Antibody variants against a MmcQ/YjbR family DNA-binding protein

The target is a MmcQ/YjbR family DNA-binding protein from Vibrionaceae.

Target sequence: MCDEESRVIRNEYIDYLLAKPCCEDSFPFGPEAHVFKVFNKMFALIGYRNEQLSITLKAAPEDVTFLTEEFTSIERGYHMNKKHWITITPSSDITVSMIEAWIDDSYSLVTSKLTKLEKSQIKK

Starting antibody Fv, with heavy (HC) and light (LC) chains each numbered sequentially: VH: QVQLQQSGPRLVRPSQTLSLTCAISGDSSSDRIQLYSWIRQSPSRGLEWLGRTNVFYKVSNDYAVSVKSRITVNPDTSRNQFTLQLNSVTPEDTALYYCARVRYDDEDINFSVLAYWGQGTLVTVSS VL: QSALTQPASVSGSPGQSITISCTGTSSDFGNYKYVNWYQQHPDKAPKVLLYEVSKRPSGVSSRFSGSKSGNTASLTISGLQAEDQADYHCSSFTSSNKWVFGGGTKLTVL

Modelled complex:
Amino acid sequence: MCDEESRVIRNEYIDYLLAKPCCEDSFPFGPEAHVFKVFNKMFALIGYRNEQLSITLKAAPEDVTFLTEEFTSIERGYHMNKKHWITITPSSDITVSMIEAWIDDSYSLVTSKLTKLEKSQIKK
Amino acid sequence: QVQLQQSGPRLVRPSQTLSLTCAISGDSSSDRIQLYSWIRQSPSRGLEWLGRTNVFYKVSNDYAVSVKSRITVNPDTSRNQFTLQLNSVTPEDTALYYCARVRYDDEDINFSVLAYWGQGTLVTVSS
Amino acid sequence: QSALTQPASVSGSPGQSITISCTGTSSDFGNYKYVNWYQQHPDKAPKVLLYEVSKRPSGVSSRFSGSKSGNTASLTISGLQAEDQADYHCSSFTSSNKWVFGGGTKLTVL
Repeated sequence: MCDEESRVIRNEYIDYLLAKPCCEDSFPFGPEAHVFKVFNKMFALIGYRNEQLSITLKAAPEDVTFLTEEFTSIERGYHMNKKHWITITPSSDITVSMIEAWIDDSYSLVTSKLTKLEKSQIKK
Repeated sequence: QVQLQQSGPRLVRPSQTLSLTCAISGDSSSDRIQLYSWIRQSPSRGLEWLGRTNVFYKVSNDYAVSVKSRITVNPDTSRNQFTLQLNSVTPEDTALYYCARVRYDDEDINFSVLAYWGQGTLVTVSS
Repeated sequence: QSALTQPASVSGSPGQSITISCTGTSSDFGNYKYVNWYQQHPDKAPKVLLYEVSKRPSGVSSRFSGSKSGNTASLTISGLQAEDQADYHCSSFTSSNKWVFGGGTKLTVL
């Protein structure tokens, strides 16, 4: 895999995540795990697993079950709650638009639990 | 329920290495990211965070500037433990040492709260 | 010294309200969103009293409240009781993934 192509694809996901309202990022586990939060609640993690790009997202339990059965490149959250998180290793059968949609779903799921005041600060 | 149990010697001579162990029980272990810290407390400095081991894709560590040249924090995931080593101690390292861990919600992760603490180990550095 | 400054001691009589301050000395403390407070009784480990400035864990009395304005976070204890006599520590989790603590405040209930 070309390092420049991987870097460009990763940067596009990072930019998409940072564009979410009130998103803050950090590296609480060191430089190989890039965490994205809204009001201190994680909704995404970009990292490397076995030297491959991985994307960890929150999902409803029924979606976790469906996605992990439907896609071999999606497994239950790596070192995360196995009922509520998935880990995606991007592959040829998963498009950028699919990943962006799953990012949107994760963000929506996490923000649905925020207080009314916090939700009012998110312009959606 | 999560419990942190500390062990290690209470007296260490100057220039030696202080070593402490923190054992973790009551946790549905290994399937979670592991963020484990050491904190010490003295009358002159209060609570002072020393460092953390982060166990995820790879082990990485974050250390306080004040001790980074002398400190090592190591996980031992097979024994559900982690250790502190502080080299070249002086009497100014005399303190009550705590291990601590971040709170994890079932669904969400919050890294800002040290919710679980060990019982504390008073270590005296003296000849 | 630490990046967070607290008064060394405060005192109050039962029933009064008291406030403990936590002032950042770093230029970026005004942006700290993760200010936590810990209560510590003698011979006990610290325990979480407030997190994210003002949120209370389950089981913590509503007599404890928190706020932050500019460079200063505040813990307020209303209706002071004898069991509130303890040490109180503020802390923050920085953008460089480090914990910082204030020097601690000893509360004496008169």

All structures and binding effects described here are predicted by computation, not measured.

Step 1. HC R52Y is expected to hurt. Arg52, in CDR-H2, only grazes the target's Pro28, and the tyrosine variant cannot be placed reliably. So slight a contact does not explain the loss, and the starting design remains the running best.

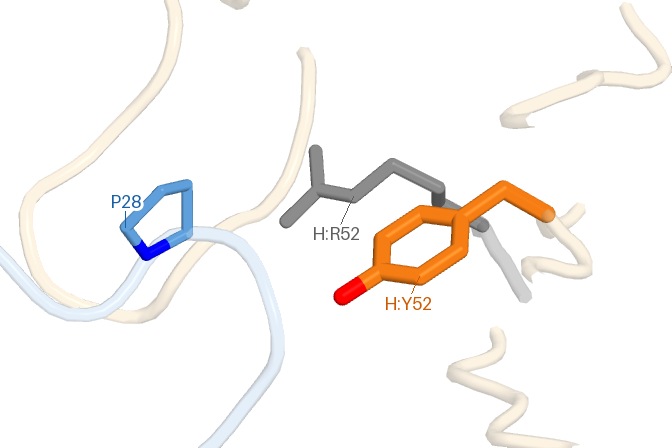
HC R52Y beside target Pro28, with the old side chain gray, the new one orange and the target blue. Dashes in these pictures mark polar contacts in a single prediction; some don't hold up in repeat predictions, and the text doesn't count them.

Step 2. HC Y57H is computed to be unfavorable. Tyr57 of CDR-H2 lies against target Gly47, Tyr48, Arg49 and Tyr78 and hydrogen-bonds to Ser54. The variant's placement is uncertain, but the shorter histidine probably cannot both cover this surface and reach the serine.

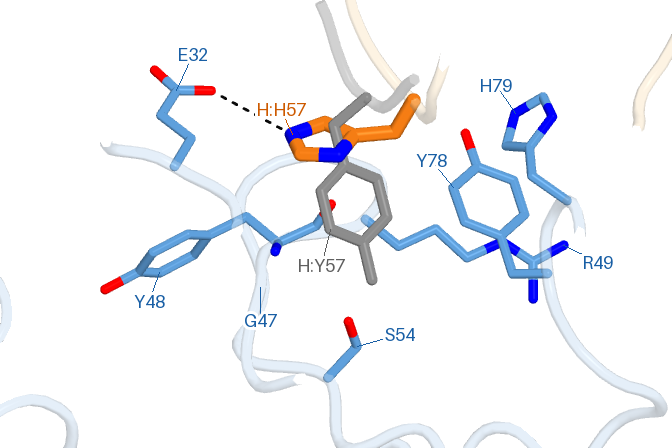
HC Y57H with target Gly47, Tyr48, Arg49, Ser54 and Tyr78.

Step 3. HC D106S, in CDR-H3, is expected to hurt. Asp106 bonds to target Asn81 through its backbone, which serine could also do. With no dependable model of the variant, the contacts leave this result unexplained.

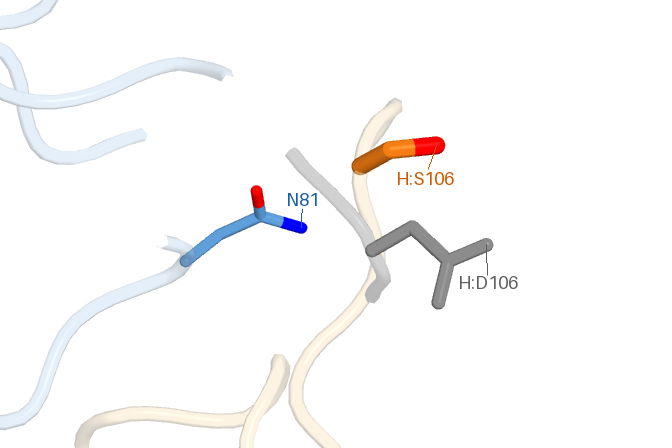
HC D106S near target Asn81, with the variant overlaid on the earlier design's pose.

Step 4. HC Y57R is computed to be unfavorable. Arginine is long and can donate hydrogen bonds, but it lacks the rigid ring that rests on the target's Gly47 to Arg49 stretch and Tyr78. Losing that fit is a plausible cause, although the new contacts are uncertain.

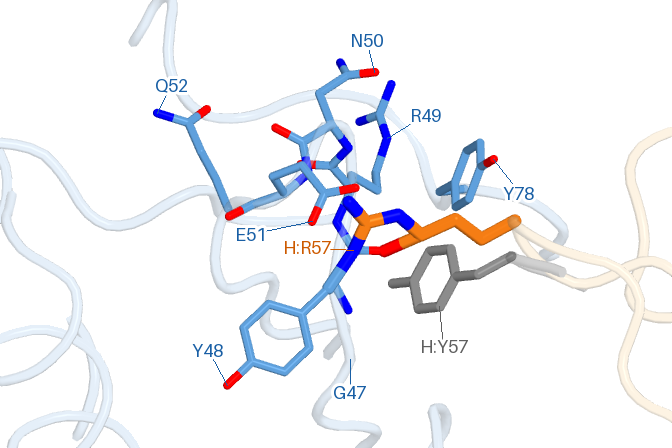
HC Y57R with target Gly47, Tyr48, Arg49 and Tyr78.

Step 5. Together, HC R32H and LC E52T are expected to hurt. HC Arg32 of CDR-H1 only brushes target His79, Met80 and Asn81, while LC Glu52 of CDR-L2 rests against target Asn40 and hydrogen-bonds to it. Threonine may be too short to keep that bond, but the variant has no trustworthy structure and neither edit can be singled out.

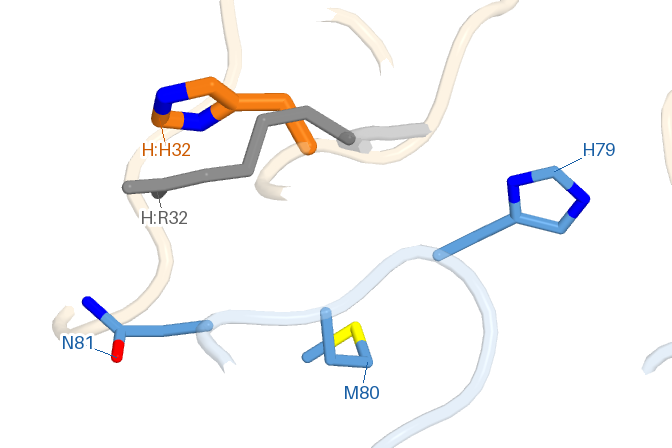
HC R32H beside target His79, Met80 and Asn81.

Step 6. HC F56N is computed to be unfavorable. Phe56 of CDR-H2 sits against target Ala33, Leu45 and His79. Where asparagine would lie is unclear, but a small polar amide is probably a poor substitute for a ring on this largely nonpolar patch.

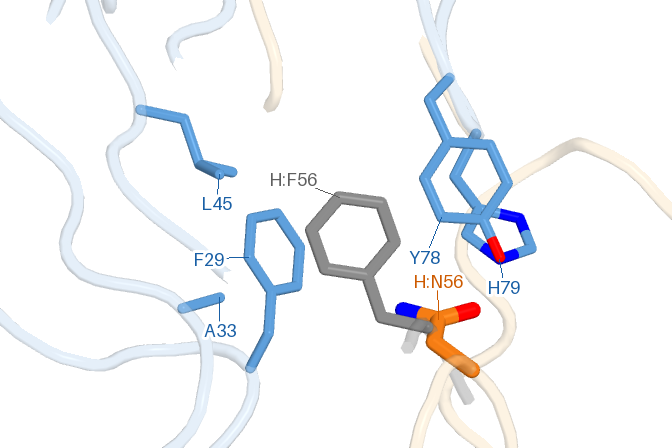
HC F56N among target Phe29, Ala33, Leu45, Tyr78 and His79.

Step 7. HC F111Y is expected to help, and it enters the running best. In CDR-H3, tyrosine keeps the phenylalanine's packing against target Pro28, Phe29 and Lys37 and adds a hydrogen bond to Lys37. The likely advantage is a hydroxyl that finds a partner while the ring keeps its seat. Elsewhere, HC Lys58 loses its salt bridge to target Glu32, apparently a tolerable cost.

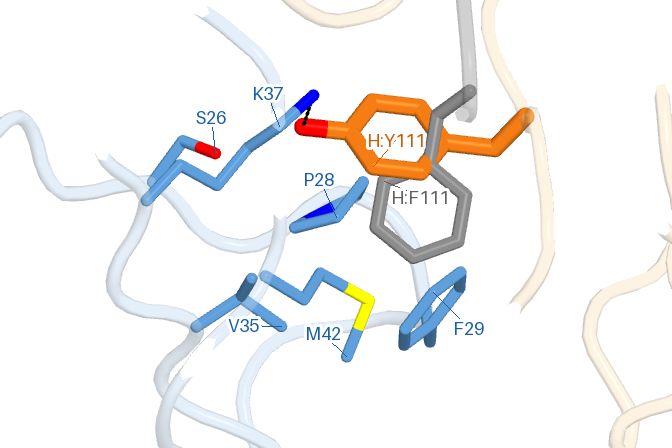
HC F111Y with target Pro28, Phe29 and Lys37.

Step 8. HC E107W is computed to be about neutral and is not kept. Glu107 of CDR-H3 forms salt bridges with target Lys58 and Lys113 and leans on His84. Tryptophan instead lies against both lysines and Leu109, retains the backbone bond to target Trp85 and adds one to target Lys58. HC Ile33 and Asp108 also gain packing against target Met80 and Met42, respectively. Lysine offers a hydrocarbon stem as well as a charge, so the new contacts may offset the lost ion pairs.

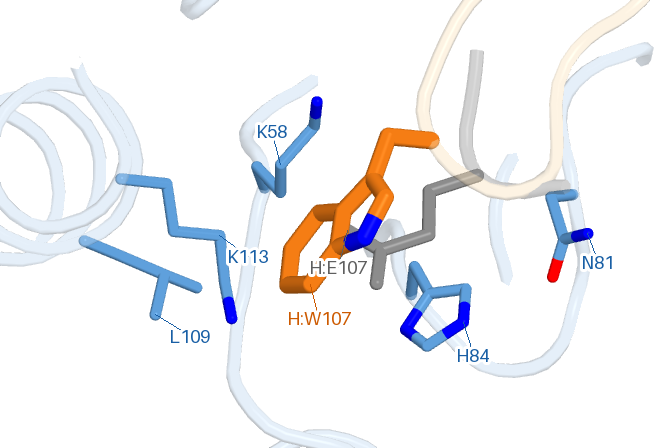
HC E107W with target Lys58, His84, Leu109 and Lys113.

Step 9. HC S60T is expected to make little difference, so serine stays. In the running best, Ser60 of CDR-H2 skims target Phe29, Gly30 and Pro31, whereas threonine hydrogen-bonds to the Phe29 backbone. The salt bridge from HC Lys58 to target Glu32 returns, but HC Ile109 loses its packing against Phe29. These changes may cancel.

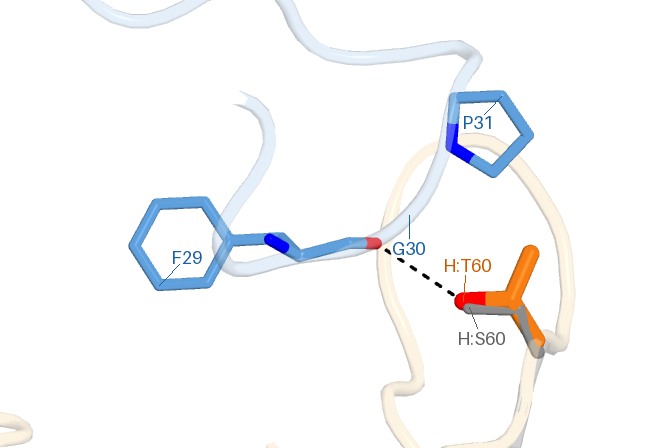
HC S60T beside target Phe29, Gly30 and Pro31.

Step 10. The pair HC Y57M and HC D108M is computed to be strongly unfavorable. Tyr57 now touches target Glu32, Ala33 and Leu45 as well as its earlier partners, while Asp108 of CDR-H3 hardly meets target Lys41, Met42 and Trp85. Losing the tyrosine's ring and its bond to Ser54 is the likelier cause, but the edits are not separated and the variant's pose is unresolved.

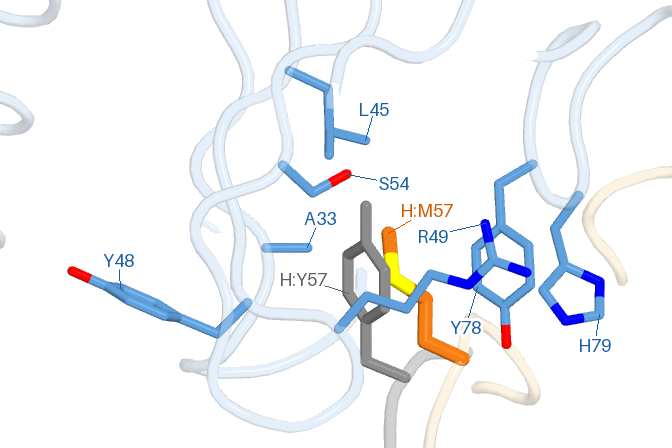
HC Y57M overlaid on the earlier design's pose, with target Ala33, Leu45, Tyr48, Arg49, Ser54 and Tyr78.

Step 11. HC R52F with LC E52Q is expected to hurt badly. HC Arg52 makes only glancing contact with target Pro28, as LC Glu52 now does with target Asn40. Both edits remove a charge, but no reliable complex emerges, and the old contacts do not account for so large an effect.

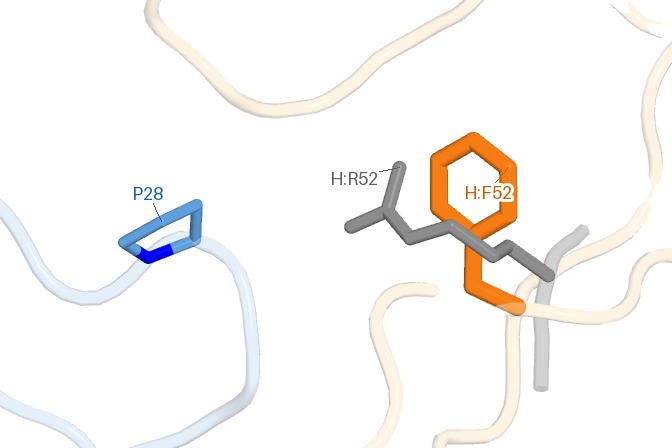
HC R52F beside target Pro28.

Step 12. HC Y111G is computed to be highly unfavorable. Glycine removes both the ring that meets target Pro28, Phe29 and Lys37 and the hydroxyl that bonds to Lys37. The resulting geometry is uncertain, but the edit probably leaves a gap and may loosen CDR-H3.

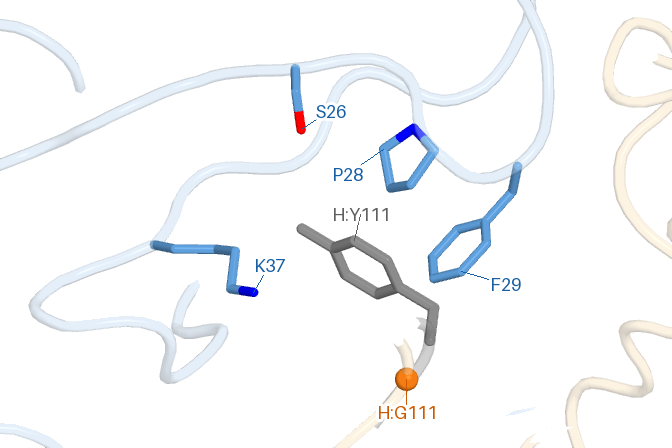
HC Y111G overlaid on the earlier design's pose, with target Ser26, Pro28, Phe29 and Lys37.

Step 13. LC K33Y is computed to be favorable and is carried forward. Lys33 of CDR-L1 scarcely reaches target Asn40, whereas tyrosine settles against Phe39 and Asn40 and hydrogen-bonds to Glu118 on a target helix. A ring with a polar tip seems well matched to this mixed surface. LC Asn31 also gains a hydrogen bond to target Glu24, while HC Phe56 and Ile109 lose packing against target Phe29.

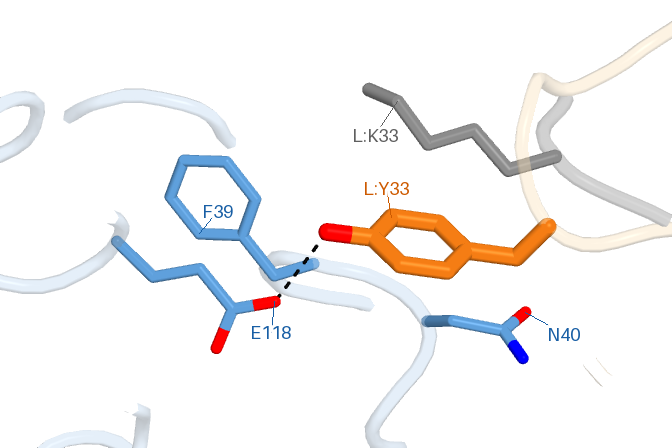
LC K33Y with target Phe39, Asn40 and Glu118.

Step 14. HC I33V and HC N54V together are expected to help greatly, and both join the running best. In CDR-H1, Val33 keeps the isoleucine's contact with target Phe29 and its backbone-to-backbone bond with His79, but no longer packs against that histidine. In CDR-H2, Val54 meets Phe29 as asparagine does, now with a wholly nonpolar side chain. Nearby, HC Arg52 gains a bond to the target's Pro28 backbone, HC Phe56 regains Phe29, and HC Tyr57 trades target Tyr48 for Ala33. The bond from LC Asn31 to target Glu24 is lost. A better hydrophobic fit around Phe29 may explain the gain, though neither valine can be credited alone.

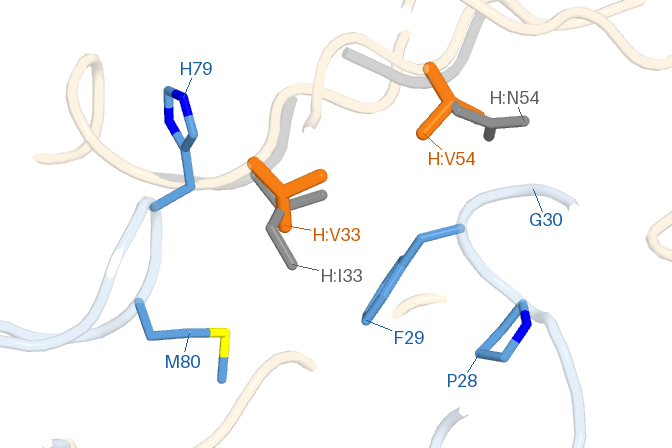
HC I33V and HC N54V with target Pro28, Phe29, Gly30, His79 and Met80.

Step 15. HC S60Y is computed to be roughly neutral, leaving the running best unchanged. Tyrosine lies on target Gly30 and Pro31, which serine only skirts, while HC Ile109 loses its packing against target Met42. As with threonine, extra contact with this loop seems to bring no net benefit.

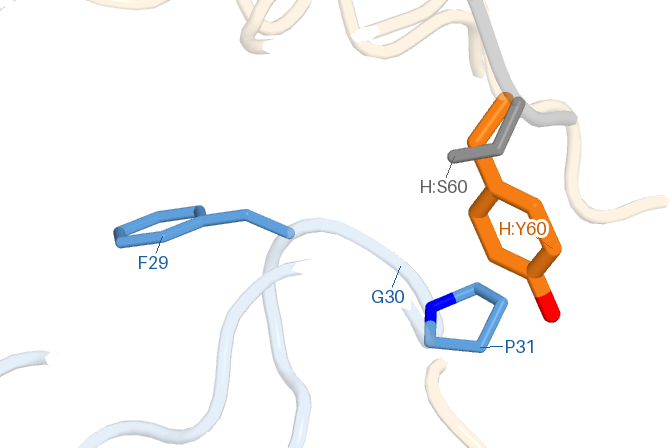
HC S60Y beside target Phe29, Gly30 and Pro31.

Step 16. HC Y57R, made on the current running best, is expected to hurt. Arginine forms a salt bridge with target Glu32 and touches Tyr48, but gives up the tyrosine's packing against Glu32, Ala33, Gly47, Arg49 and Tyr78 and its bond to Ser54. HC Phe56 gains a backbone bond to target His79 as HC Asp31 loses one, and HC Ile109 no longer rests on target Met42. An ion pair apparently cannot replace a broadly seated ring.

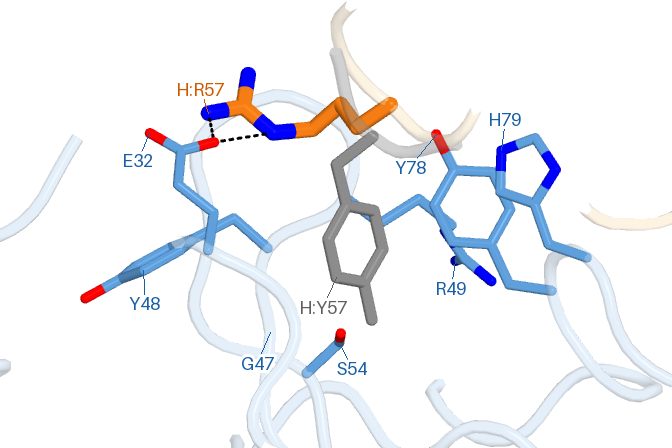
HC Y57R with target Glu32, Gly47, Tyr48, Arg49, Ser54 and Tyr78.

Step 17. HC I109T is computed to be unfavorable. Ile109 of CDR-H3 rests on target Met42, whereas threonine touches target Lys41 and Lys58 and bonds to Met42 backbone to backbone. Its neighbor HC Asp108 loses both its hydrogen bond and its packing with Met42. Elsewhere, LC Glu52 gains a salt bridge to target Lys41, and HC Tyr57 exchanges target Ala33 for Tyr48. The new polar contacts probably fail to repay the lost cover over the methionine.

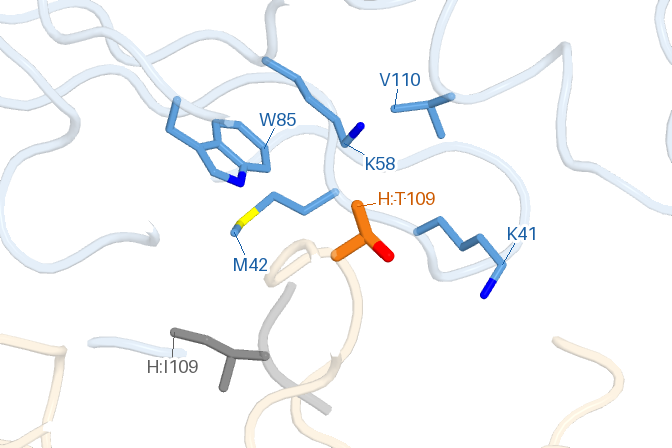
HC I109T with target Lys41, Met42 and Lys58, the old binder overlaid on the new pose.

The best design overall comes from step 14 and carries HC I33V, HC N54V, HC F111Y and LC K33Y. It is computed to be far more favorable than the start, and its interface is modelled with confidence.

Final sequence: VH: QVQLQQSGPRLVRPSQTLSLTCAISGDSSSDRVQLYSWIRQSPSRGLEWLGRTVVFYKVSNDYAVSVKSRITVNPDTSRNQFTLQLNSVTPEDTALYYCARVRYDDEDINYSVLAYWGQGTLVTVSS VL: QSALTQPASVSGSPGQSITISCTGTSSDFGNYYYVNWYQQHPDKAPKVLLYEVSKRPSGVSSRFSGSKSGNTASLTISGLQAEDQADYHCSSFTSSNKWVFGGGTKLTVL

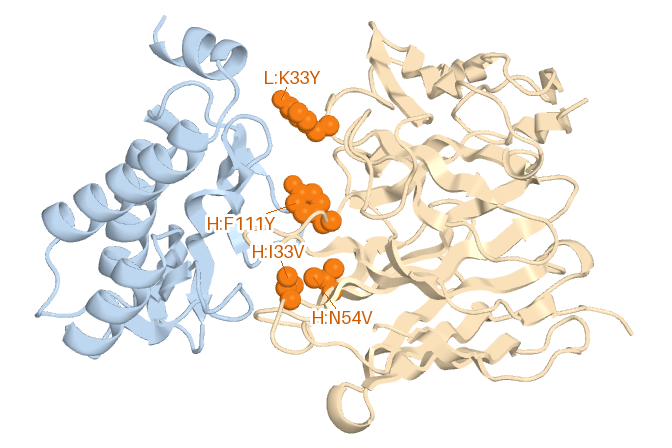
The final complex, with the target pale blue, the binder pale orange and side chains that differ from the start as orange spheres.

The predictions favor a binder that surrounds the target's Phe29 with nonpolar and aromatic side chains, here HC Val33, Leu35, Val54, Phe56 and Tyr111. They also favor tyrosine where its ring can pack and its hydroxyl has a partner: HC Tyr57 with target Ser54, HC Tyr111 with target Lys37, and LC Tyr33 with target Glu118. In CDR-H3, isoleucine is preferred to threonine at HC 109, against target Met42, while HC 107 can meet the target's lysines with either glutamate or tryptophan. HC 60 accepts serine, threonine or tyrosine about equally.

The predictions argue against removing the aromatic side chains at HC 56 and 111, or exchanging HC Tyr57 for a smaller ring or a charge, even one that forms a salt bridge. They also favor keeping HC Arg52 and Asp106, whose replacement is computed to cost more than their modest contacts suggest.